Designing a minibinder for an Omnitrophica nucleotidyltransferase domain

How can a small helical protein grip a surface that is both oily and charged? This site, on a nucleotidyltransferase domain-containing protein from an Omnitrophica bacterium, mixes hydrophobic side chains with carboxylates and arginines. A binder has to cover the former while giving the latter polar partners or access to water.

Target sequence: MNLPVEEIVRIIRDRYPDTIAIYLFGSQAEGATHGESDLDLAVLLPYTTAAKVDLVEWIDLTQSIERCSEIDRVDLINLRRVDTVFRFQVVAKGNRIFCSDKSSADEFEILTIALYQQLEFERKEIIEEGIRSGRFHHV

Starting binder, 69 residues: MSDRELLKEVLRDVLDQVGDDTDDEYAYRVVKQYMRMNGIYLKSGEEFTREQFYSALKEVREERRKAAQ

All structures and binding outcomes here are in silico predictions, a model's judgement of the interface rather than measurements.

The starting binder lays its second helix across target Leu55, Trp58 and Ile59, with salt bridges to Glu66 and Asp75. Every edit is in the binder, and each trial is compared with the reference, the best design up to that point.

Trial 1. Q: What do Tyr26→Phe and Met37→Arg do to the starting design? A: The pair is predicted to be strongly deleterious. Phe26 keeps tyrosine's contact with target Ile59. Arg37 touches target Leu55 but gives up methionine's packing on Trp58 and its backbone hydrogen bond to Arg81. It also brings positive charge close to that arginine, a plausible source of repulsion.

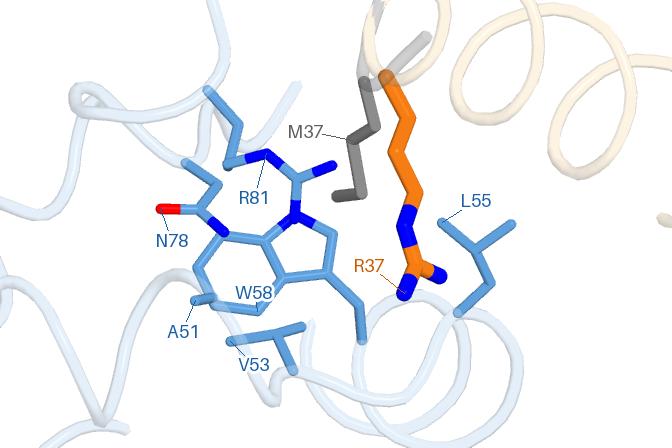
Met37→Arg near target Leu55, Trp58 and Arg81, with the old side chain gray, the new one orange and target residues blue. Here and below, any dashes link polar atoms that lie close in one sampled model; only those that persist from model to model count as bonds in the text.

Trial 2. Q: How do Met37→Trp and Thr49→Asn fare? A: They are predicted to be beneficial, and both enter the reference. Trp37 keeps methionine's contacts with target Trp58 and Arg81 and adds Val53, Asp54, Leu55 and Asn78. Position 49 only grazes target Glu36 either way. The broad indole ring is the likelier cause, though this trial does not separate the edits.

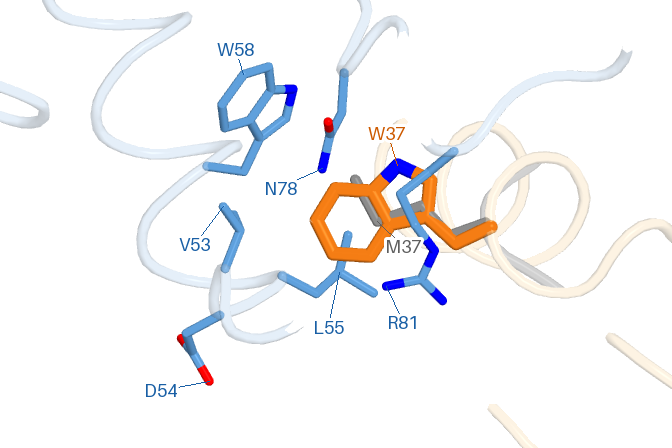
Met37→Trp among target Val53, Asp54, Leu55, Trp58, Asn78 and Arg81.

Trial 3. Q: What follows from Gln33→Glu with Trp37→Tyr? A: The prediction is strongly deleterious, and the binder can no longer be placed reliably. In the reference, Gln33 packs on target Leu55 and Trp58 and hydrogen-bonds to the Leu76 backbone. Glutamate lacks the amide's hydrogen bond donor, and tyrosine offers less ring surface than tryptophan, so either could be responsible.

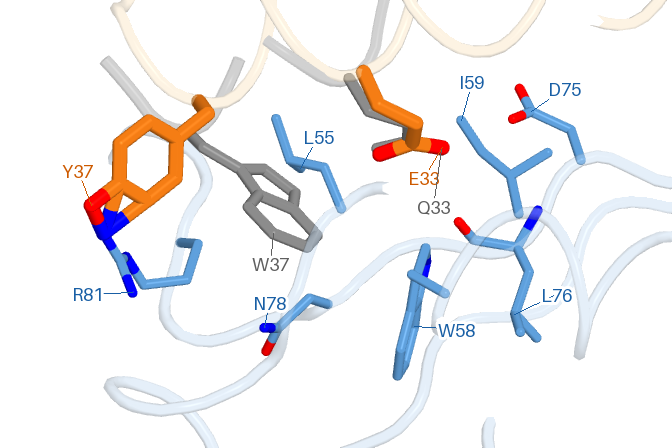
Trp37→Tyr and Gln33→Glu beside target Leu55, Trp58, Leu76 and Arg81.

Trial 4. Q: And Gln33→Asn with Arg36→Tyr? A: This too is predicted to be strongly deleterious, with no dependable bound arrangement. Asparagine keeps the amide but may be too short to reach the target's Leu76 backbone. Tyrosine cannot reproduce the salt bridge to target Asp75 that Arg36 makes while lying against Val82 and Phe86.

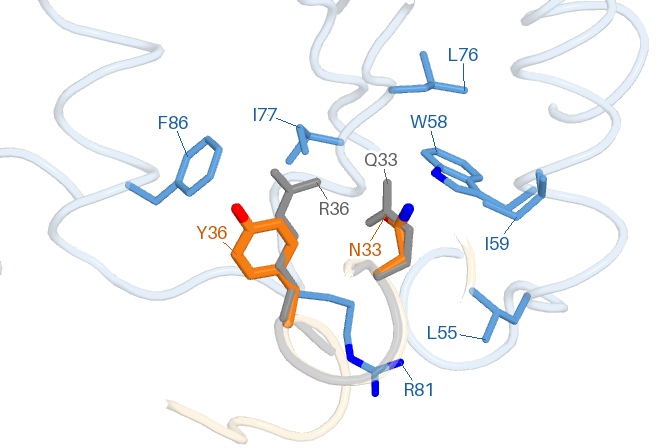
Arg36→Tyr and Gln33→Asn near target Trp58, Leu76, Ile77 and Phe86.

Trial 5. Q: What is the effect of Arg29→Asn and Glu47→Val? A: A deleterious effect is predicted. Asn29 still touches target Ile59 but loses the salt bridge to Glu66, while loop position 47 loses a faint contact with Phe86. Binder Tyr28 also drops its hydrogen bond to target Glu36. A new salt bridge from binder Lys32 to target Asp75 apparently fails to compensate.

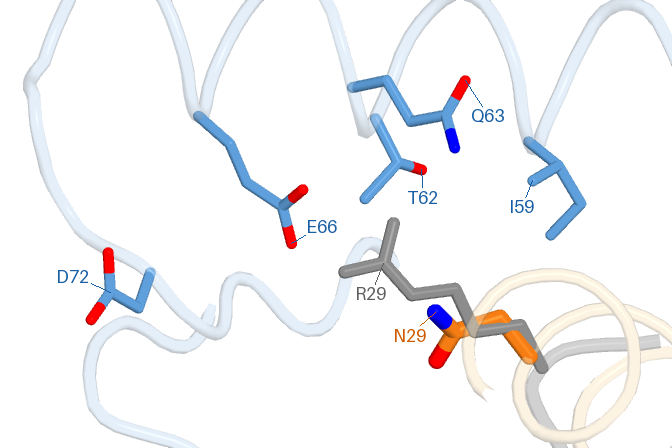
Arg29→Asn near target Ile59, Gln63 and Glu66.

Trial 6. Q: How does Tyr26→Phe perform alongside Tyr41→Trp? A: The combination is predicted to be deleterious. Phe26 adds target Val56 to the Ile59 contact, and Trp41 rests on Asp83 as tyrosine did. Elsewhere some contacts form, while binder Arg50 loses a backbone hydrogen bond to target Glu36. These mixed changes offer no clear explanation.

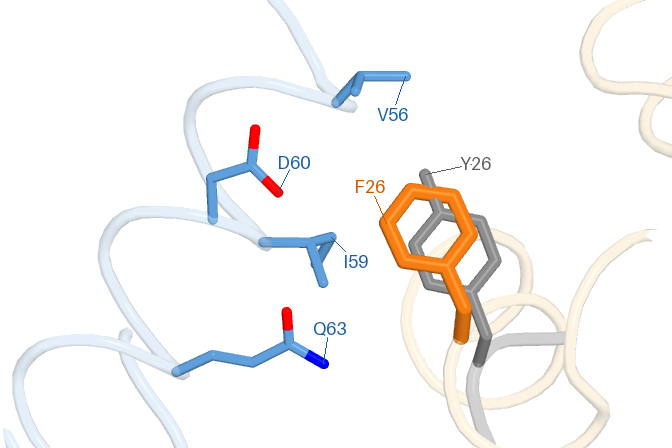
Tyr26→Phe beside target Val56, Ile59, Asp60 and Gln63.

Trial 7. Q: What happens with Val30→Ala and Trp37→Met? A: Together they are predicted to be strongly deleterious. Met37 keeps the backbone hydrogen bond to target Arg81 but no longer packs against it, Asp54 or Asn78. Ala30 only brushes target Leu55 and Ile59, whereas valine sat against Ile59. Shrinking both side chains may leave the interface underfilled.

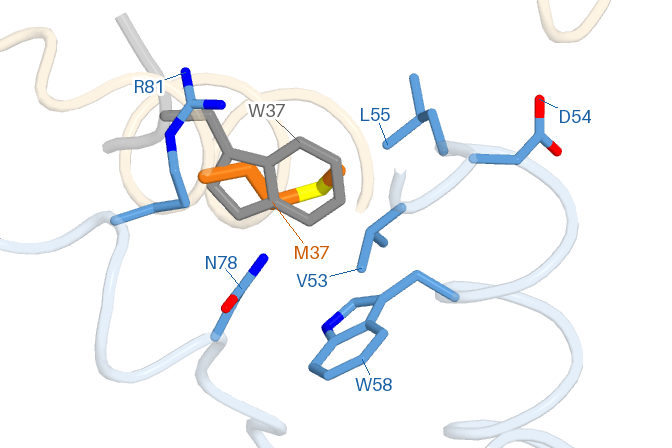
Trp37→Met among target Val53, Asp54, Leu55, Trp58, Asn78 and Arg81.

Trial 8. Q: What does Val30→Ala do alone? A: It is predicted to be beneficial and joins the reference. Position 30 shifts its packing from target Ile59 to Leu55. Binder Tyr26 gains a hydrogen bond to target Asp60 and contact with Gln63, and binder Gln33 gains a hydrogen bond to target Asp75. The smaller side chain perhaps lets the helix settle more favorably. This design differs from trial 7 only in keeping Trp37, which assigns that loss to Trp37→Met.

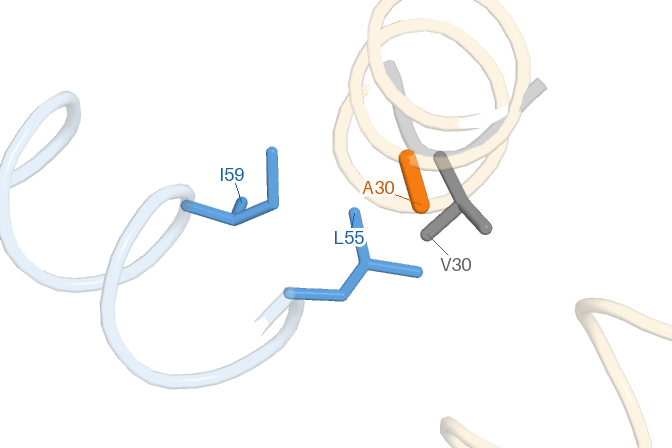
Val30→Ala facing target Leu55 and Ile59.

Trial 9. Q: How do Gln17→Val and Asn38→Phe compare with the reference? A: They come out as deleterious in the prediction. Val17, in the first helix, loses glutamine's light touch on target Leu55 and Val56. Phe38 merely skims target Arg81, as asparagine did. The contacts explain little, although both edits add hydrophobic surface that finds no firm partner on the target.

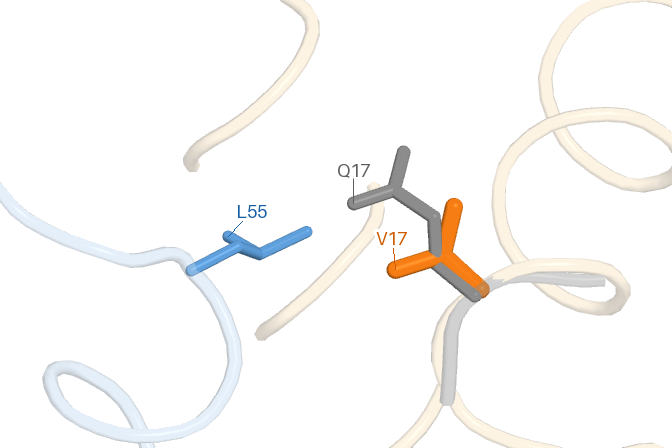
Gln17→Val near target Leu55.

Trial 10. Q: What comes of Arg36→Asn? A: This edit is predicted to be deleterious. Asn36 retains target Val82 but loses both the Asp75 salt bridge and the Phe86 contact, and binder Gln33 loses its hydrogen bond to target Asp75. Length and charge go together here, so either could matter.

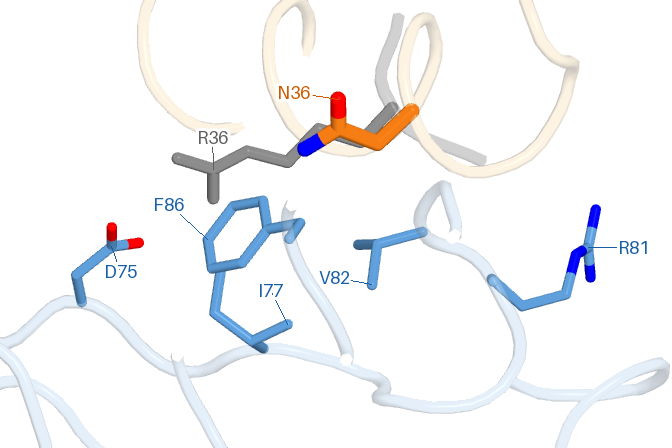
Arg36→Asn near target Asp75, Val82 and Phe86.

Trial 11. Q: What about Gln33→Asp with Arg36→Leu? A: A strongly deleterious outcome is predicted. Leu36 preserves packing on target Val82 and Phe86, without the salt bridge. Asp33 loses glutamine's hydrogen bonds to target Asp75 and the Leu76 backbone and hardly reaches Trp58. A short carboxylate probably suits these hydrogen bond acceptors poorly, but its share of the loss is unknown.

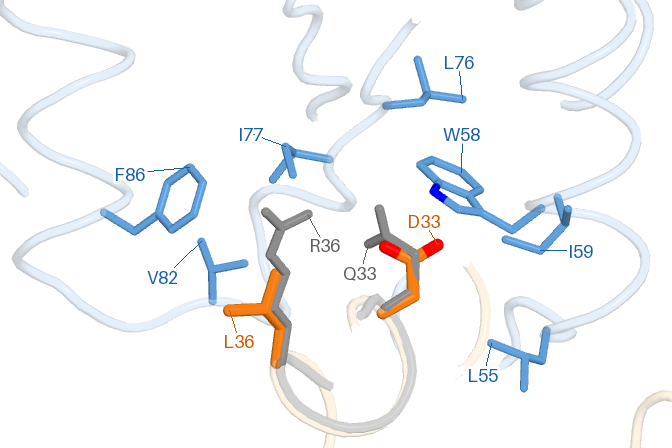
Arg36→Leu and Gln33→Asp near target Trp58, Leu76, Val82 and Phe86.

Trial 12. Q: How do Arg29→Val and Arg36→Trp affect the design? A: The model predicts a deleterious change. Val29 forfeits the salt bridge to target Glu66, a hydrogen bond to the Asp72 backbone and most contact with Ile59. Trp36 covers target Ile77, Val82 and Phe86, leaving Asp75 to pair with binder Lys32. Binder Tyr26 and Gln33 each lose a hydrogen bond too, so the added packing seems not to repay the polar losses.

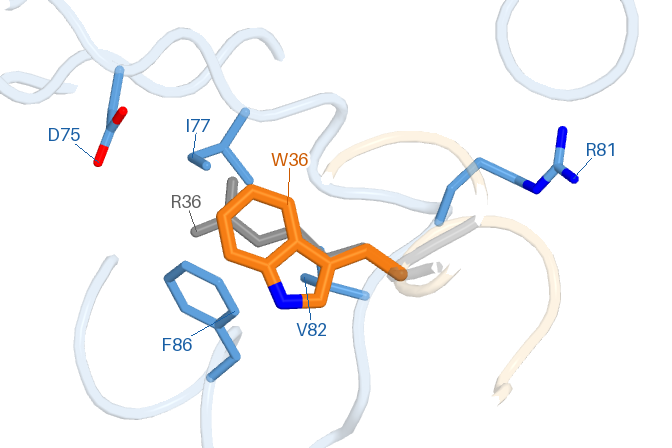
Arg36→Trp near target Asp75, Ile77, Val82 and Phe86.

Trial 13. Q: What results from Ala30→Pro and Arg36→Tyr? A: These edits are predicted to be strongly deleterious, leaving the binding position uncertain. Proline lacks a backbone NH and may distort the helix where Ala30 meets target Leu55. Tyr36 also appeared in trial 4, which gave no reliable placement either, so proline cannot take sole blame.

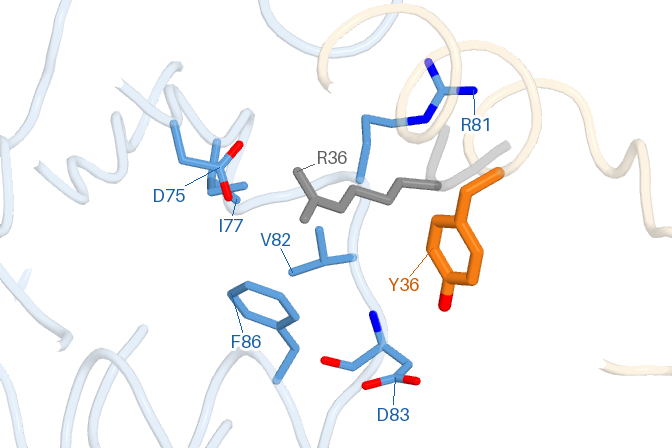
Arg36→Tyr near target Asp75, Val82 and Phe86.

Trial 14. Q: How do Arg36→Met and Tyr41→Arg fare? A: The pair is predicted to be neutral, and the reference stands. Met36 loses the salt bridge to target Asp75 but packs on Ile77, Val82 and Phe86. Arg41 only grazes target Asp83, to which tyrosine hydrogen-bonded. A long, flexible, nonpolar chain at 36 may be able to stand in for the salt bridge, at least in this pairing.

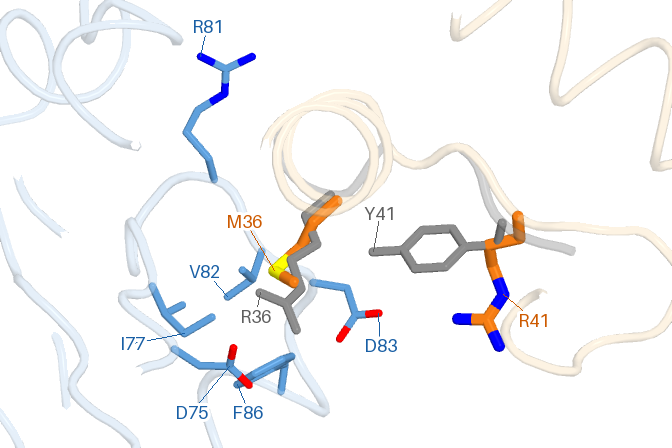
Arg36→Met and Tyr41→Arg near target Ile77, Val82, Asp83 and Phe86.

Trial 15. Q: What do Glu25→Asp and Trp37→Met do? A: Their predicted effect is strongly deleterious. Position 25 has no lasting target contact in either form. Met37 holds target Val53, Leu55 and the backbone hydrogen bond to Arg81, but loses packing on Asp54, Trp58, Asn78 and Arg81. As in trial 7, methionine appears unable to replace the indole.

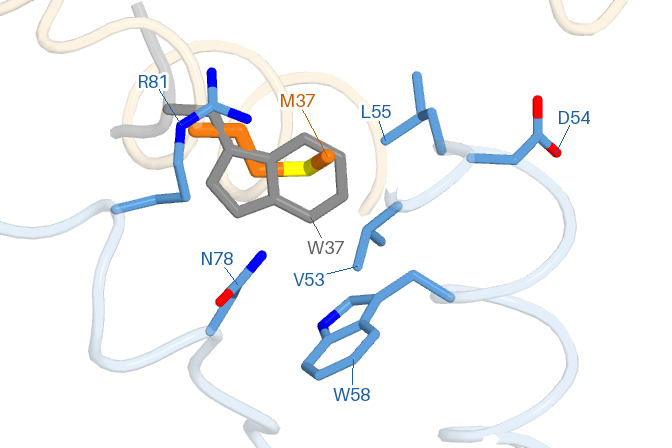
Trp37→Met beside target Leu55, Trp58, Asn78 and Arg81.

Trial 16. Q: What does Trp37→Val do alone? A: It is predicted to be strongly deleterious, and no credible complex emerges. A short, branched side chain presumably cannot span the target surface from Val53 and Trp58 to Asn78 and Arg81. This single edit supports an anchoring role for Trp37.

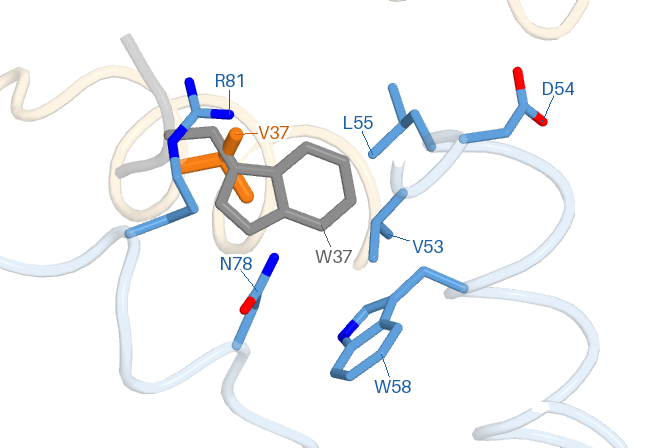
Trp37→Val among target Val53, Leu55, Trp58, Asn78 and Arg81.

Trial 17. Q: What follows from Thr22→Ala with Tyr26→Arg? A: The prediction is beneficial, and both edits enter the reference. Arg26 keeps the packing on target Ile59, turns tyrosine's hydrogen bond with Asp60 into a salt bridge, and hydrogen-bonds to Gln63. Its hydrocarbon stem and charged tip suit this mixed edge. Loop position 22 makes no steady target contact, so Arg26 is the likelier contributor, though it is not tested alone.

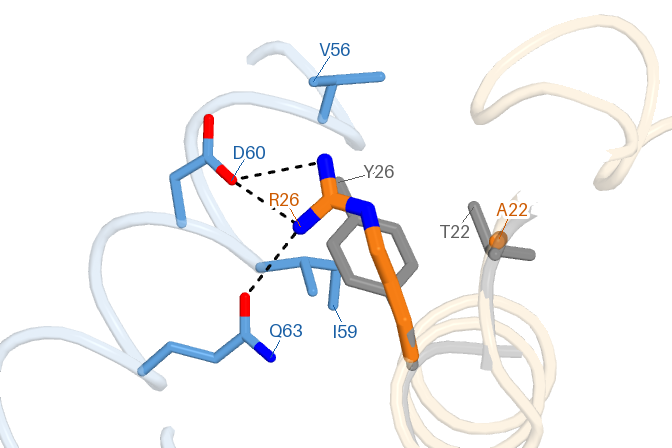
Tyr26→Arg and Thr22→Ala, with target Val56, Ile59, Asp60 and Gln63.

Trial 18. Q: How do Arg36→Lys and Tyr41→Lys perform? A: They are predicted to be strongly deleterious. Lys36 keeps the salt bridge to target Asp75 but trades Val82 and Phe86 for Ile77. Lys41 replaces a hydrogen bond to target Asp83 with a salt bridge. Charge pairing alone seems insufficient, and the lost packing may matter, though the two edits remain entangled.

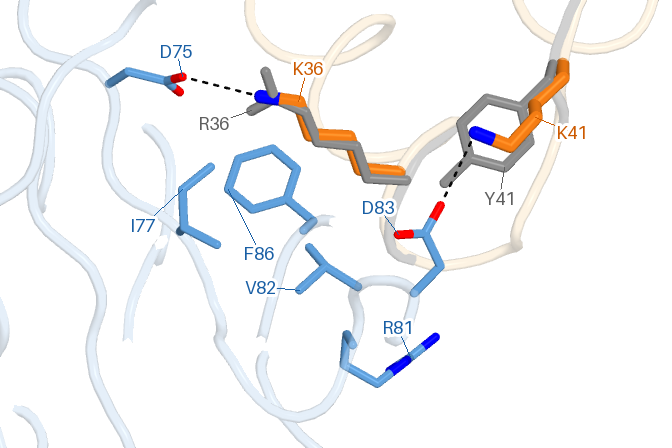
Arg36→Lys and Tyr41→Lys near target Asp75, Ile77, Val82, Asp83 and Phe86.

The best design overall comes from trial 17 and carries Thr22→Ala, Tyr26→Arg, Val30→Ala, Met37→Trp and Thr49→Asn. It is predicted to bind far better than the start, with a confidently modelled interface.

Final binder: MSDRELLKEVLRDVLDQVGDDADDERAYRAVKQYMRWNGIYLKSGEEFNREQFYSALKEVREERRKAAQ

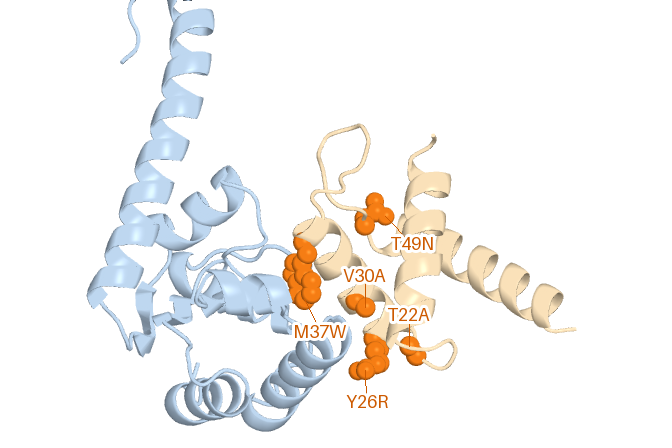
The whole final complex, with the target pale blue, the binder pale orange and side chains that differ from the start as orange spheres.

For this target, the predictions favor an interface carried by the binder's second helix. The clearest preferences are tryptophan at 37, spread across target Leu55, Trp58, Asn78 and Arg81, and a small alanine at 30, facing Leu55 and Ile59. Paired edits also favor glutamine at 33, hydrogen-bonding to target Asp75 and the Leu76 backbone, and arginines at 26 and 29, meeting Asp60 and Glu66. Position 36 appears to need a long, flexible side chain that reaches target Val82 and Phe86: arginine, which also pairs with Asp75, or possibly methionine. Tyr41 hydrogen-bonds to target Asp83, and none of its replacements appears in an improved design.

The predictions argue against smaller side chains at 37 and asparagine at 36. More tentatively, they disfavor positive charge beside target Arg81, shortened or acidic residues at 33, short neutral residues at 29, proline at 30, and aromatic rings or lysine at 36.